Scientist: The target is the RNA chaperone Hfq from Bacillus, with this sequence: MATAERQAKQSEVKKKPSQHRVQNTYLQRHVGHTLVCLLNSKTKVKGKLLEYDTYTLLLETPEGEEFLVFKHHIELIKKIKAE

The starting minibinder has this sequence: SLARRIERIIRRIIRAVKARDWRRAKRLSRRLVRVVRSPRAVRIFERVARRFQDDYPEVAGFLLKLMYRARRRGPNISDRQLDEIIDELLAELQ

Structure prediction before any mutation:
Amino acid sequence: MATAERQAKQSEVKKKPSQHRVQNTYLQRHVGHTLVCLLNSKTKVKGKLLEYDTYTLLLETPEGEEFLVFKHHIELIKKIKAE
Amino acid sequence: SLARRIERIIRRIIRAVKARDWRRAKRLSRRLVRVVRSPRAVRIFERVARRFQDDYPEVAGFLLKLMYRARRRGPNISDRQLDEIIDELLAELQ
Repeated sequence: MATAERQAKQSEVKKKPSQHRVQNTYLQRHVGHTLVCLLNSKTKVKGKLLEYDTYTLLLETPEGEEFLVFKHHIELIKKIKAE
Repeated sequence: SLARRIERIIRRIIRAVKARDWRRAKRLSRRLVRVVRSPRAVRIFERVARRFQDDYPEVAGFLLKLMYRARRRGPNISDRQLDEIIDELLAELQ
């Protein structure tokens, strides 16, 4: 009762960040940029970020081939200059 | 120049989104996709749109995703298909 009322009151007074605010901000800022993703398998995958959703990134190779990367397999993401 | 035309349209879209004028944002976004028709135009668009990512990340992200999705549909994308993509992506901004 008090927890739900307190959350509703805080929501009305000032907006709370989303559950994935840091992730969404990072990905929004990097759409159209080339990323390297370090996977849990220790494999690195590289591509231009075209879009993303809750579970996946859609990347593109320089040759235009598209592939999905599932977020739960990613340990780290880094922006790099395209080559 | 094409880059200047693209920049002007993007600035108008940013103003429309700030004003929550979603009908205008949609009309301008459709215009932008139609201005960017060739692979060279897409590269110019990308360069221009990236300049807005620091200050307007949500709108720049929307525009980049829109362009890539429209390109994936191909050169024969219908007005209806384009409007559906814009509606879906604008809902993410709202």

Colleague: Every structure and binding effect we discuss is a computed prediction, not a measurement.

Scientist: What does the binder substitution K65→L do to target engagement?

Colleague: It is predicted to weaken engagement greatly. In binder helix 4, K65 lies against the target's V31 and E51. Leucine keeps a greasy surface but gives up reach and a positive charge near that glutamate, which may matter. The variant has no reliable pose to confirm this.

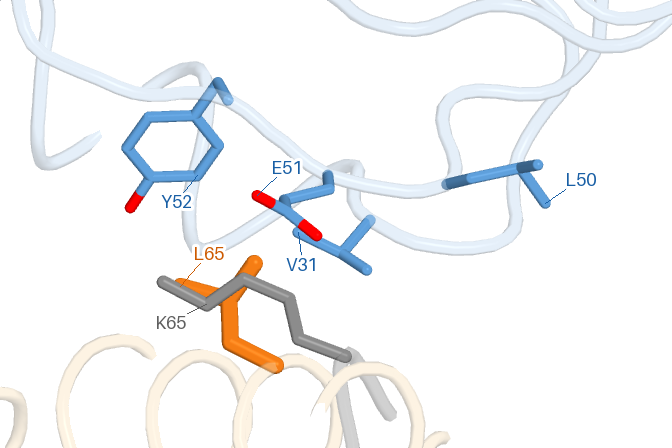
K65→L beside target V31, L50, E51 and Y52, with the old side chain gray, the new one orange and target residues blue. Dashes in these pictures mark polar contacts in a single prediction; the text goes by what most predictions agree on, which may be fewer bonds.

Scientist: Is the Q53→L variant a weaker or stronger partner for the target?

Colleague: Much weaker, by prediction. Q53, in binder helix 3, hydrogen-bonds to the target's H33 and the backbone of its R29 and V31. Leucine's side chain cannot make those bonds, a likely reason the variant finds no convincing placement.

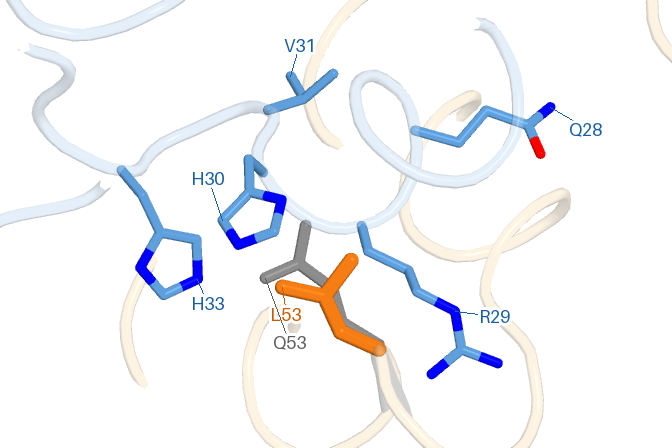
Q53→L overlaid on the earlier pose, near target R29, V31 and H33.

Scientist: Is the variant with Q53→Y and R69→T a stronger binder?

Colleague: No, it is predicted to be far weaker. It gives up both the glutamine's amide and the salt bridge from R69, in binder helix 4, to target E51. Its pose is uncertain, and I can't divide the loss between the substitutions.

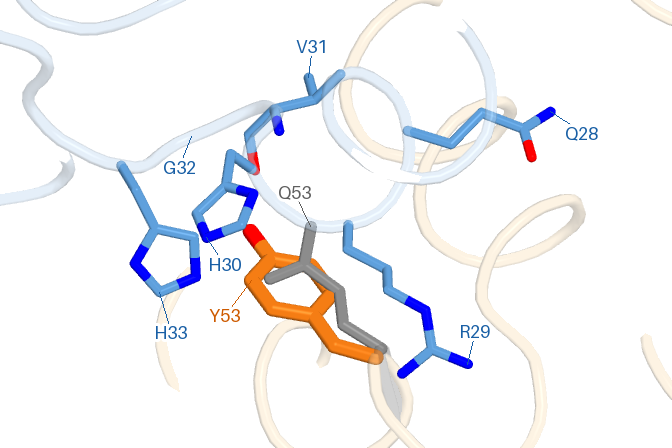
Q53→Y overlaid on the earlier pose, along target Q28 through H33.

Scientist: How does G61→S alter the interaction between binder and target?

Colleague: The modelled interaction is diminished. G61, in binder helix 4, only grazes the target's Q28 and V31. Glycine has no side chain, so even serine might crowd that spot, though its placement is too uncertain to tell.

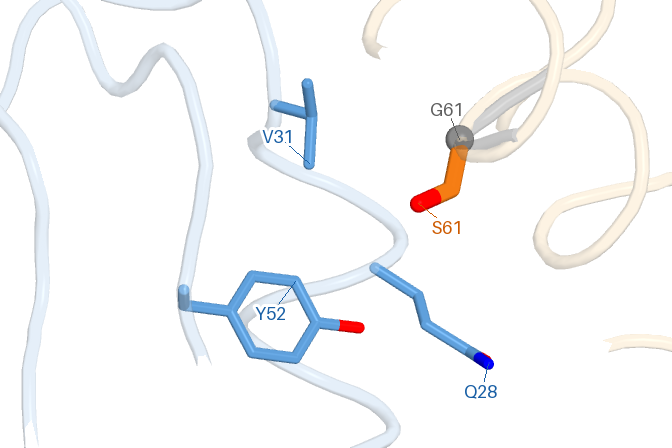
G61→S beside target Q28, V31 and Y52.

Scientist: Is this binder improved by Q53→N?

Colleague: It appears not; predicted binding worsens. Asparagine keeps the amide but is one carbon shorter, so it may fall short of the target backbone at R29 and V31. No dependable pose emerges, but the milder loss than with leucine suggests that the amide has value.

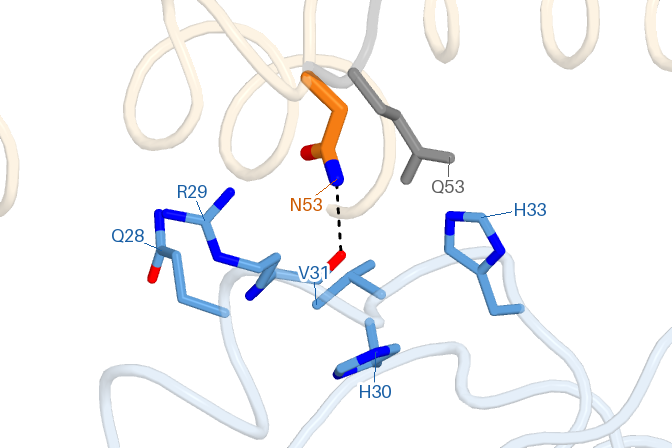
Q53→N beside target R29, V31 and H33.

Scientist: How does the variant with Y68→H and R72→Y stack up against the running best?

Colleague: Far behind it in predicted binding, so the starting design stays. In binder helix 4, Y68 covers the target's V31, G32 and L50, while R72 forms a salt bridge with target E51 and touches E66. A smaller ring or the lost charge could be responsible, and the new contacts can't be trusted enough to choose.

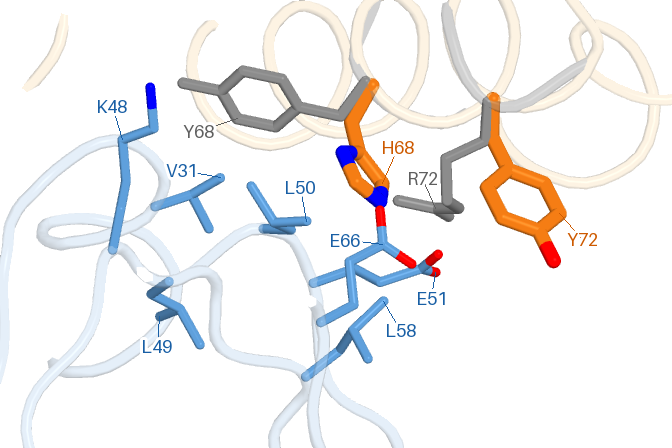
Y68→H and R72→Y overlaid on the earlier pose, near target V31, L50, E51 and E66.

Scientist: What consequence do you predict for target engagement with R50→K?

Colleague: Probably stronger engagement, and this prediction makes it the running best. In binder helix 3, lysine keeps arginine's hydrogen bond to the target's G32 backbone and its contact with H33, and also settles against G32. The slimmer tip may fit more snugly there.

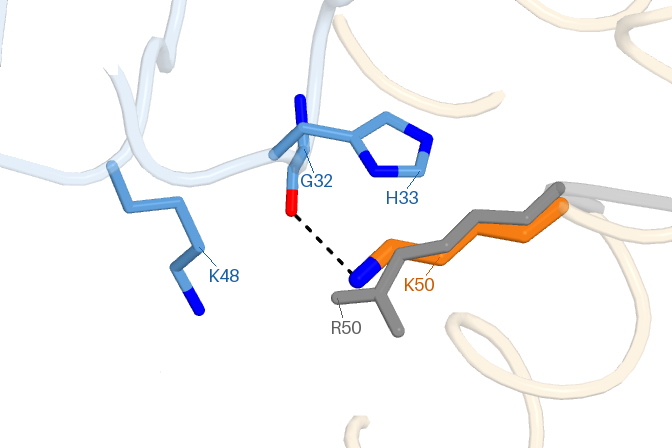
R50→K beside target G32, H33 and K48.

Scientist: With K50 carried forward, does Q53→L make a weaker or stronger partner?

Colleague: A much weaker one, the prediction again says, with no clear docking arrangement. The lysine apparently cannot make up for losing the glutamine's hydrogen bonds to target R29, V31 and H33.

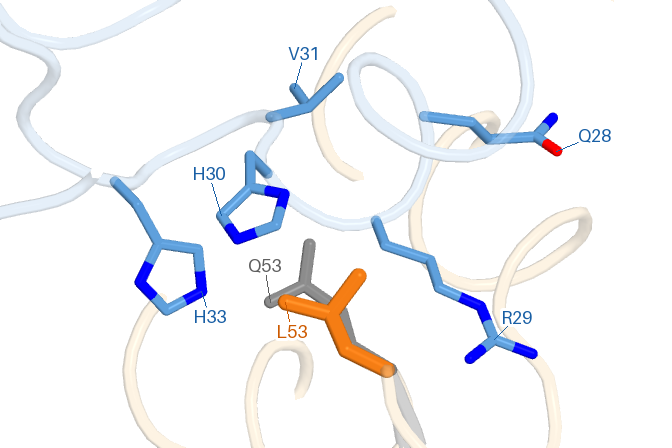
Q53→L overlaid on the earlier pose, near target Q28, R29, V31 and H33.

Scientist: Is the K65→Y variant a stronger binder?

Colleague: No, it is computed to be far weaker, and its pose is unresolved. A rigid ring, like the branched leucine earlier, may be a poor replacement for a flexible, positive chain lying across the target's V31 and E51.

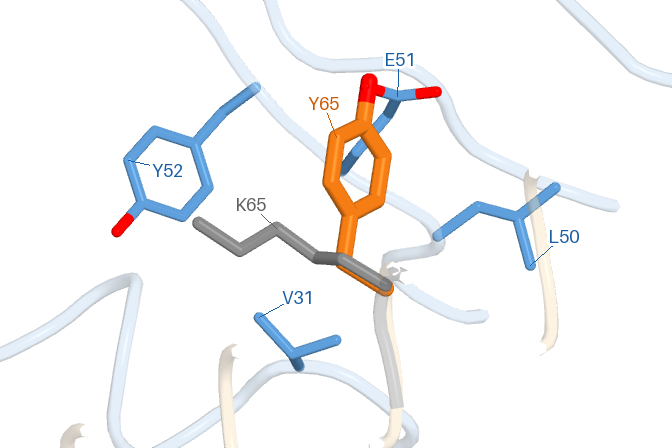
K65→Y overlaid on the earlier pose, near target V31, E51 and Y52.

Scientist: How does K65→L alter the interaction now that the binder has K50?

Colleague: The predicted interaction is sharply diminished, as before. I can't place the leucine reliably, but these results suggest that the site beside target V31 and E51 needs more than hydrophobic surface.

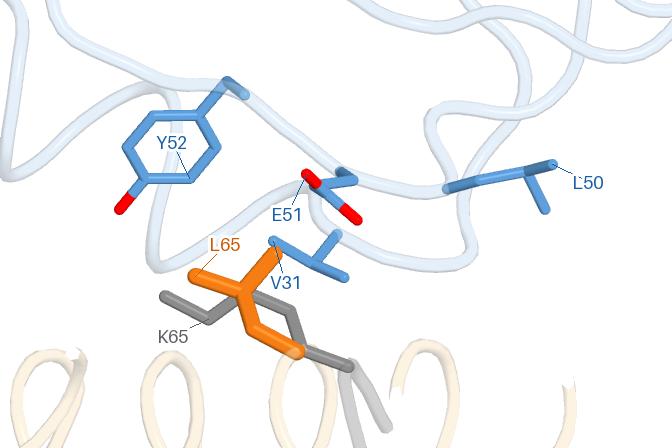
K65→L beside target V31, L50, E51 and Y52.

Scientist: Is the K50 binder improved by G61→S?

Colleague: It appears not; computed binding worsens again. This time there is a pose to read, with serine pressing on target Q28. Binder Q53, K65 and Y68 gain contacts with target Q28, Y52 and E51, respectively. But binder E58 leaves target Q28, and Y68 leaves target V31 and G32. The added side chain seems to trade useful packing for less useful contacts.

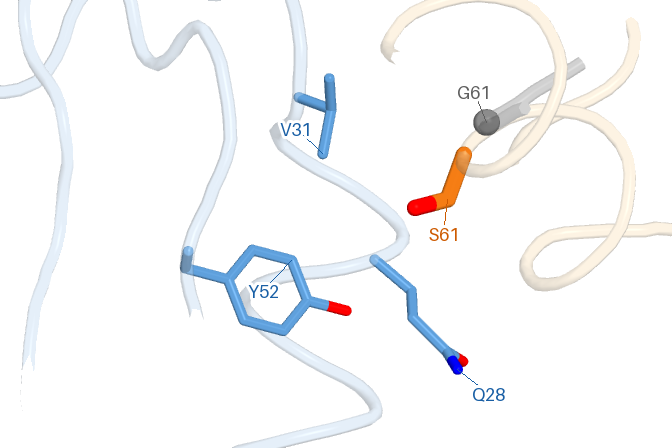
G61→S next to target Q28, V31 and Y52.

Scientist: How does the E58→Y variant compare with the running best on binding?

Colleague: It is predicted to be ahead, and takes its place. The glutamate, in binder helix 4, simply rests on target Q28. Tyrosine keeps that contact, hydrogen-bonds to target T25 and bonds to Q28 through its own backbone. New hydrogen bonds also link binder Q53 and K65 to target Q28, and the binder's D54 backbone to target R29. The longer side chain may help seat this whole region against the target helix.

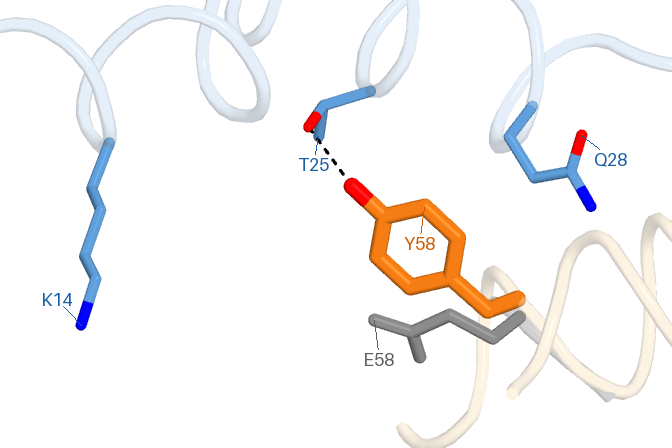
E58→Y beside target K14, T25 and Q28.

Scientist: On top of K50 and Y58, what do F62→D and L82→I do to target engagement?

Colleague: They are expected to strengthen it, and both join the running best. F62, in binder helix 4, hardly reaches target Q28, whereas aspartate accepts a hydrogen bond from it. Binder P57 gains packing and a backbone hydrogen bond with Q28 too, and binder Q53 now leans on target R29. Position 82, in binder helix 5, has no lasting target contact before or after. That makes D62 the likelier contributor, but no variant separates them.

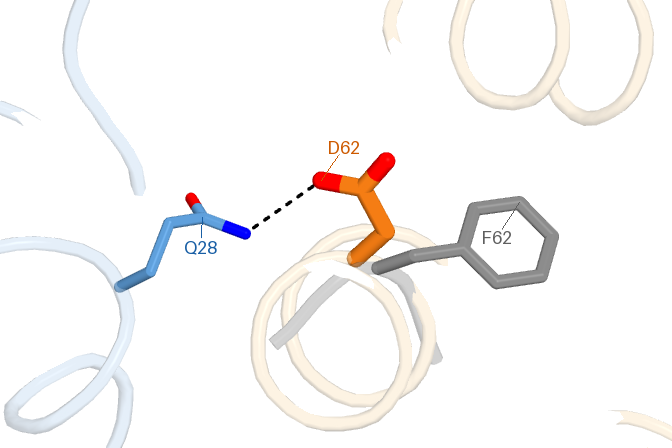
F62→D beside target Q28.

Scientist: Is the variant with L64→I and Y68→S a weaker or stronger partner?

Colleague: Far weaker, it appears from the prediction. In binder helix 4, isoleucine keeps leucine's contact with target V31, but serine only brushes target L50, where tyrosine spans V31, G32 and L50. The binder shifts, losing its P57 hydrogen bond to target Q28, its K65 contact with target E51 and its R71 salt bridge to target E60. Binder E92 also comes near the similarly charged target E51. I suspect the missing ring, though isoleucine may contribute.

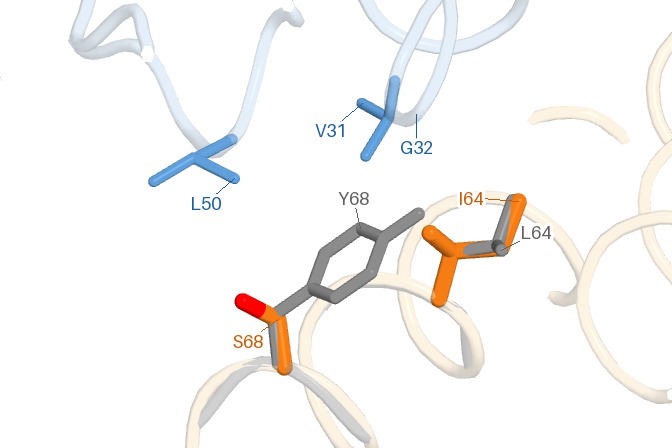
L64→I and Y68→S near target V31, G32 and L50, with the old binder overlaid on the new pose.

Scientist: Do Q53→E and D62→N make a stronger binder?

Colleague: No, a much weaker one by prediction. Binder N62 still hydrogen-bonds to target Q28. Binder E53 holds on to target H33 but loses the bonds to the backbone of Q28, R29 and V31, plausibly because glutamate cannot donate hydrogen bonds to carbonyls. The binder moves, and its D54, P57 and Y58 lose contacts as well. Neither substitution is tested alone.

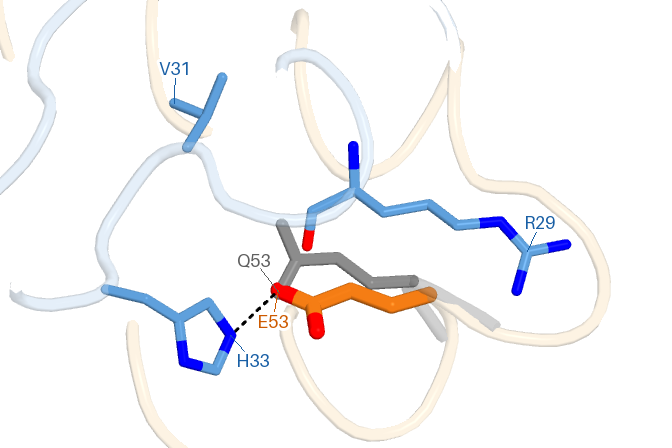
Q53→E near target R29, V31 and H33, with the old binder overlaid on the new pose.

Scientist: How does K50→V alter the interaction?

Colleague: The computed interaction is diminished. Valine still touches target H33 but loses the hydrogen bond and packing at G32. The pose changes, with binder P57 and Y68 no longer resting on target Q28 and V31, respectively. Lysine and arginine both offer a long hydrogen-bond donor, which this site seems to prefer.

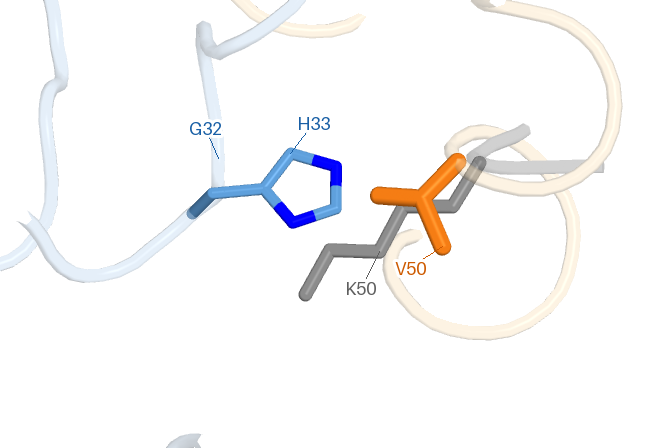
K50→V beside target G32 and H33.

Scientist: Is this binder improved by P57→L with R71→I?

Colleague: It seems not; predicted binding worsens. Both sit in binder helix 4. Leucine keeps proline's contacts with target Q28 and R29. Isoleucine removes a positive charge near target K48, but also the salt bridge to target E60. Binder Y68 gains contact with K48, while binder D54 and Y58 lose their hydrogen bonds to target R29 and T25. Either substitution could account for the decline.

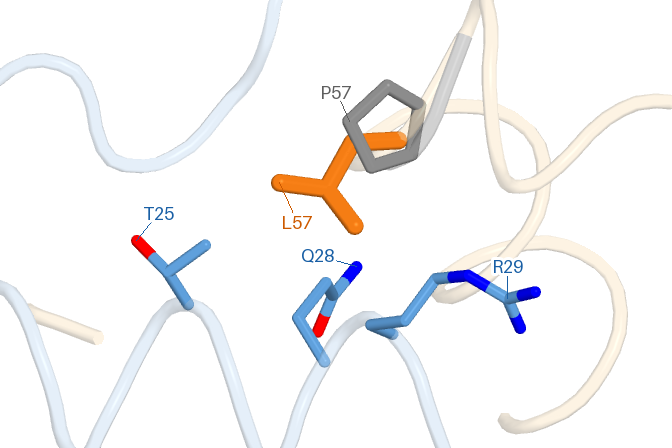
P57→L near target T25, Q28 and R29, with the old binder overlaid on the new pose.

Scientist: How does the variant with Y68→M and R72→L stack up against the running best?

Colleague: Far behind on modelled binding. Methionine retains contact with target L50 but lets go of V31 and G32. In the running best, R72 forms salt bridges with target E51 and E66, whereas leucine merely skims E66. Losing the broad ring, the charge pairing or both could explain it.

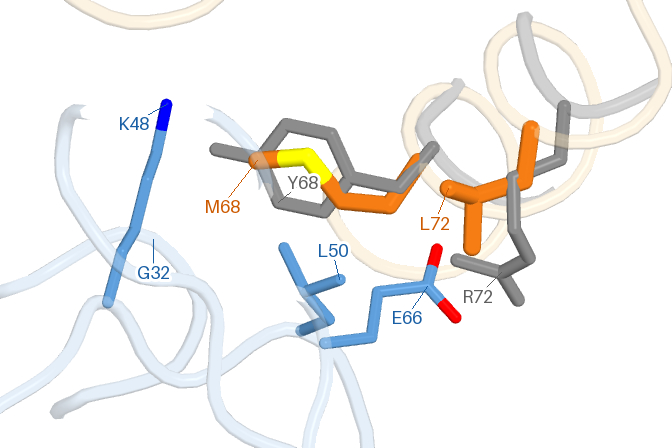
Y68→M and R72→L near target G32, L50 and E66, with the old binder overlaid on the new pose.

Scientist: What do you predict R69→W does to target engagement?

Colleague: Little or no change is predicted, so the running best stays. Arginine lies against target E51 and forms a salt bridge with it, while tryptophan makes no persistent target contact. The contacts alone don't explain that tolerance, though binder K65 and R72 also meet E51 and may make R69 dispensable.

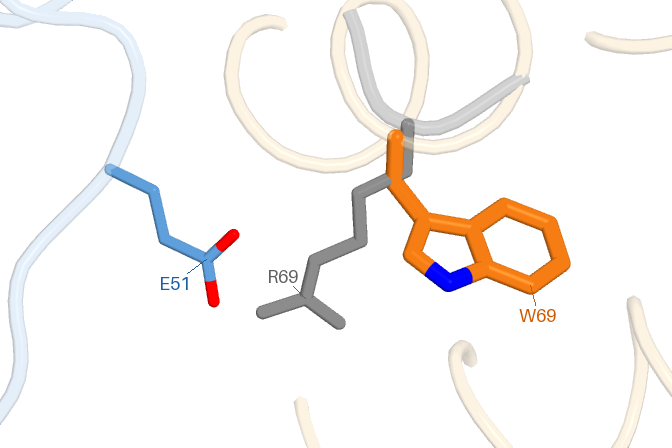
R69→W beside target E51.

Scientist: Which design is best overall?

Colleague: The one carrying R50→K, E58→Y, F62→D and L82→I. It is predicted to bind far better than the start, and its interface is modelled with confidence. Its sequence is: SLARRIERIIRRIIRAVKARDWRRAKRLSRRLVRVVRSPRAVRIFERVAKRFQDDYPYVAGDLLKLMYRARRRGPNISDRQIDEIIDELLAELQ

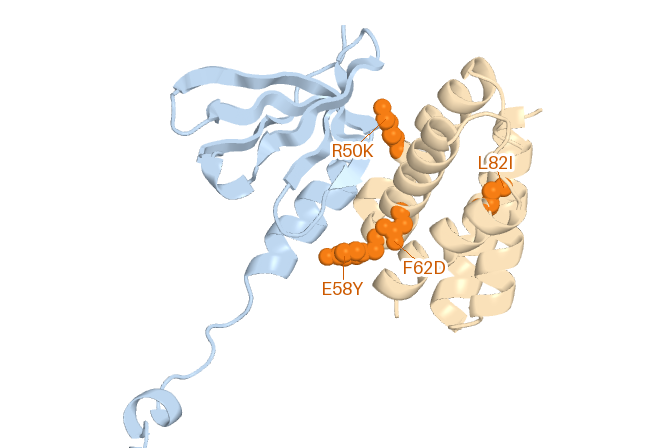
The whole final complex, with the target pale blue, the binder pale orange and side chains that differ from the start as orange spheres.

Scientist: What does this target want from a binder?

Colleague: Along the target's T25 to H33 stretch, the predictions favor well-placed hydrogen bonds. Binder position 53 needs glutamine's length and amide to reach the target backbone, and lysine suits position 50 better than arginine or valine. Around target Q28, they favor tyrosine at binder position 58, glycine at 61 and probably aspartate at 62, although that gain comes paired with I82.

Further along binder helix 4, they favor keeping Y68 across target V31, G32 and L50, with L64 beside it and K65 reaching over target V31 and E51. Binder R71 and R72 supply positive charge for the target's E60, E51 and E66, while R69 appears replaceable. The evidence for positions 64, 68, 71 and 72 comes only from paired substitutions, so it is less certain.

The predictions argue against a shorter, hydrophobic or probably acidic residue at binder position 53, leucine or tyrosine at 65, and even a small serine at 61. They also disfavor the combinations that shrink Y68 or remove the charge of R71 or R72.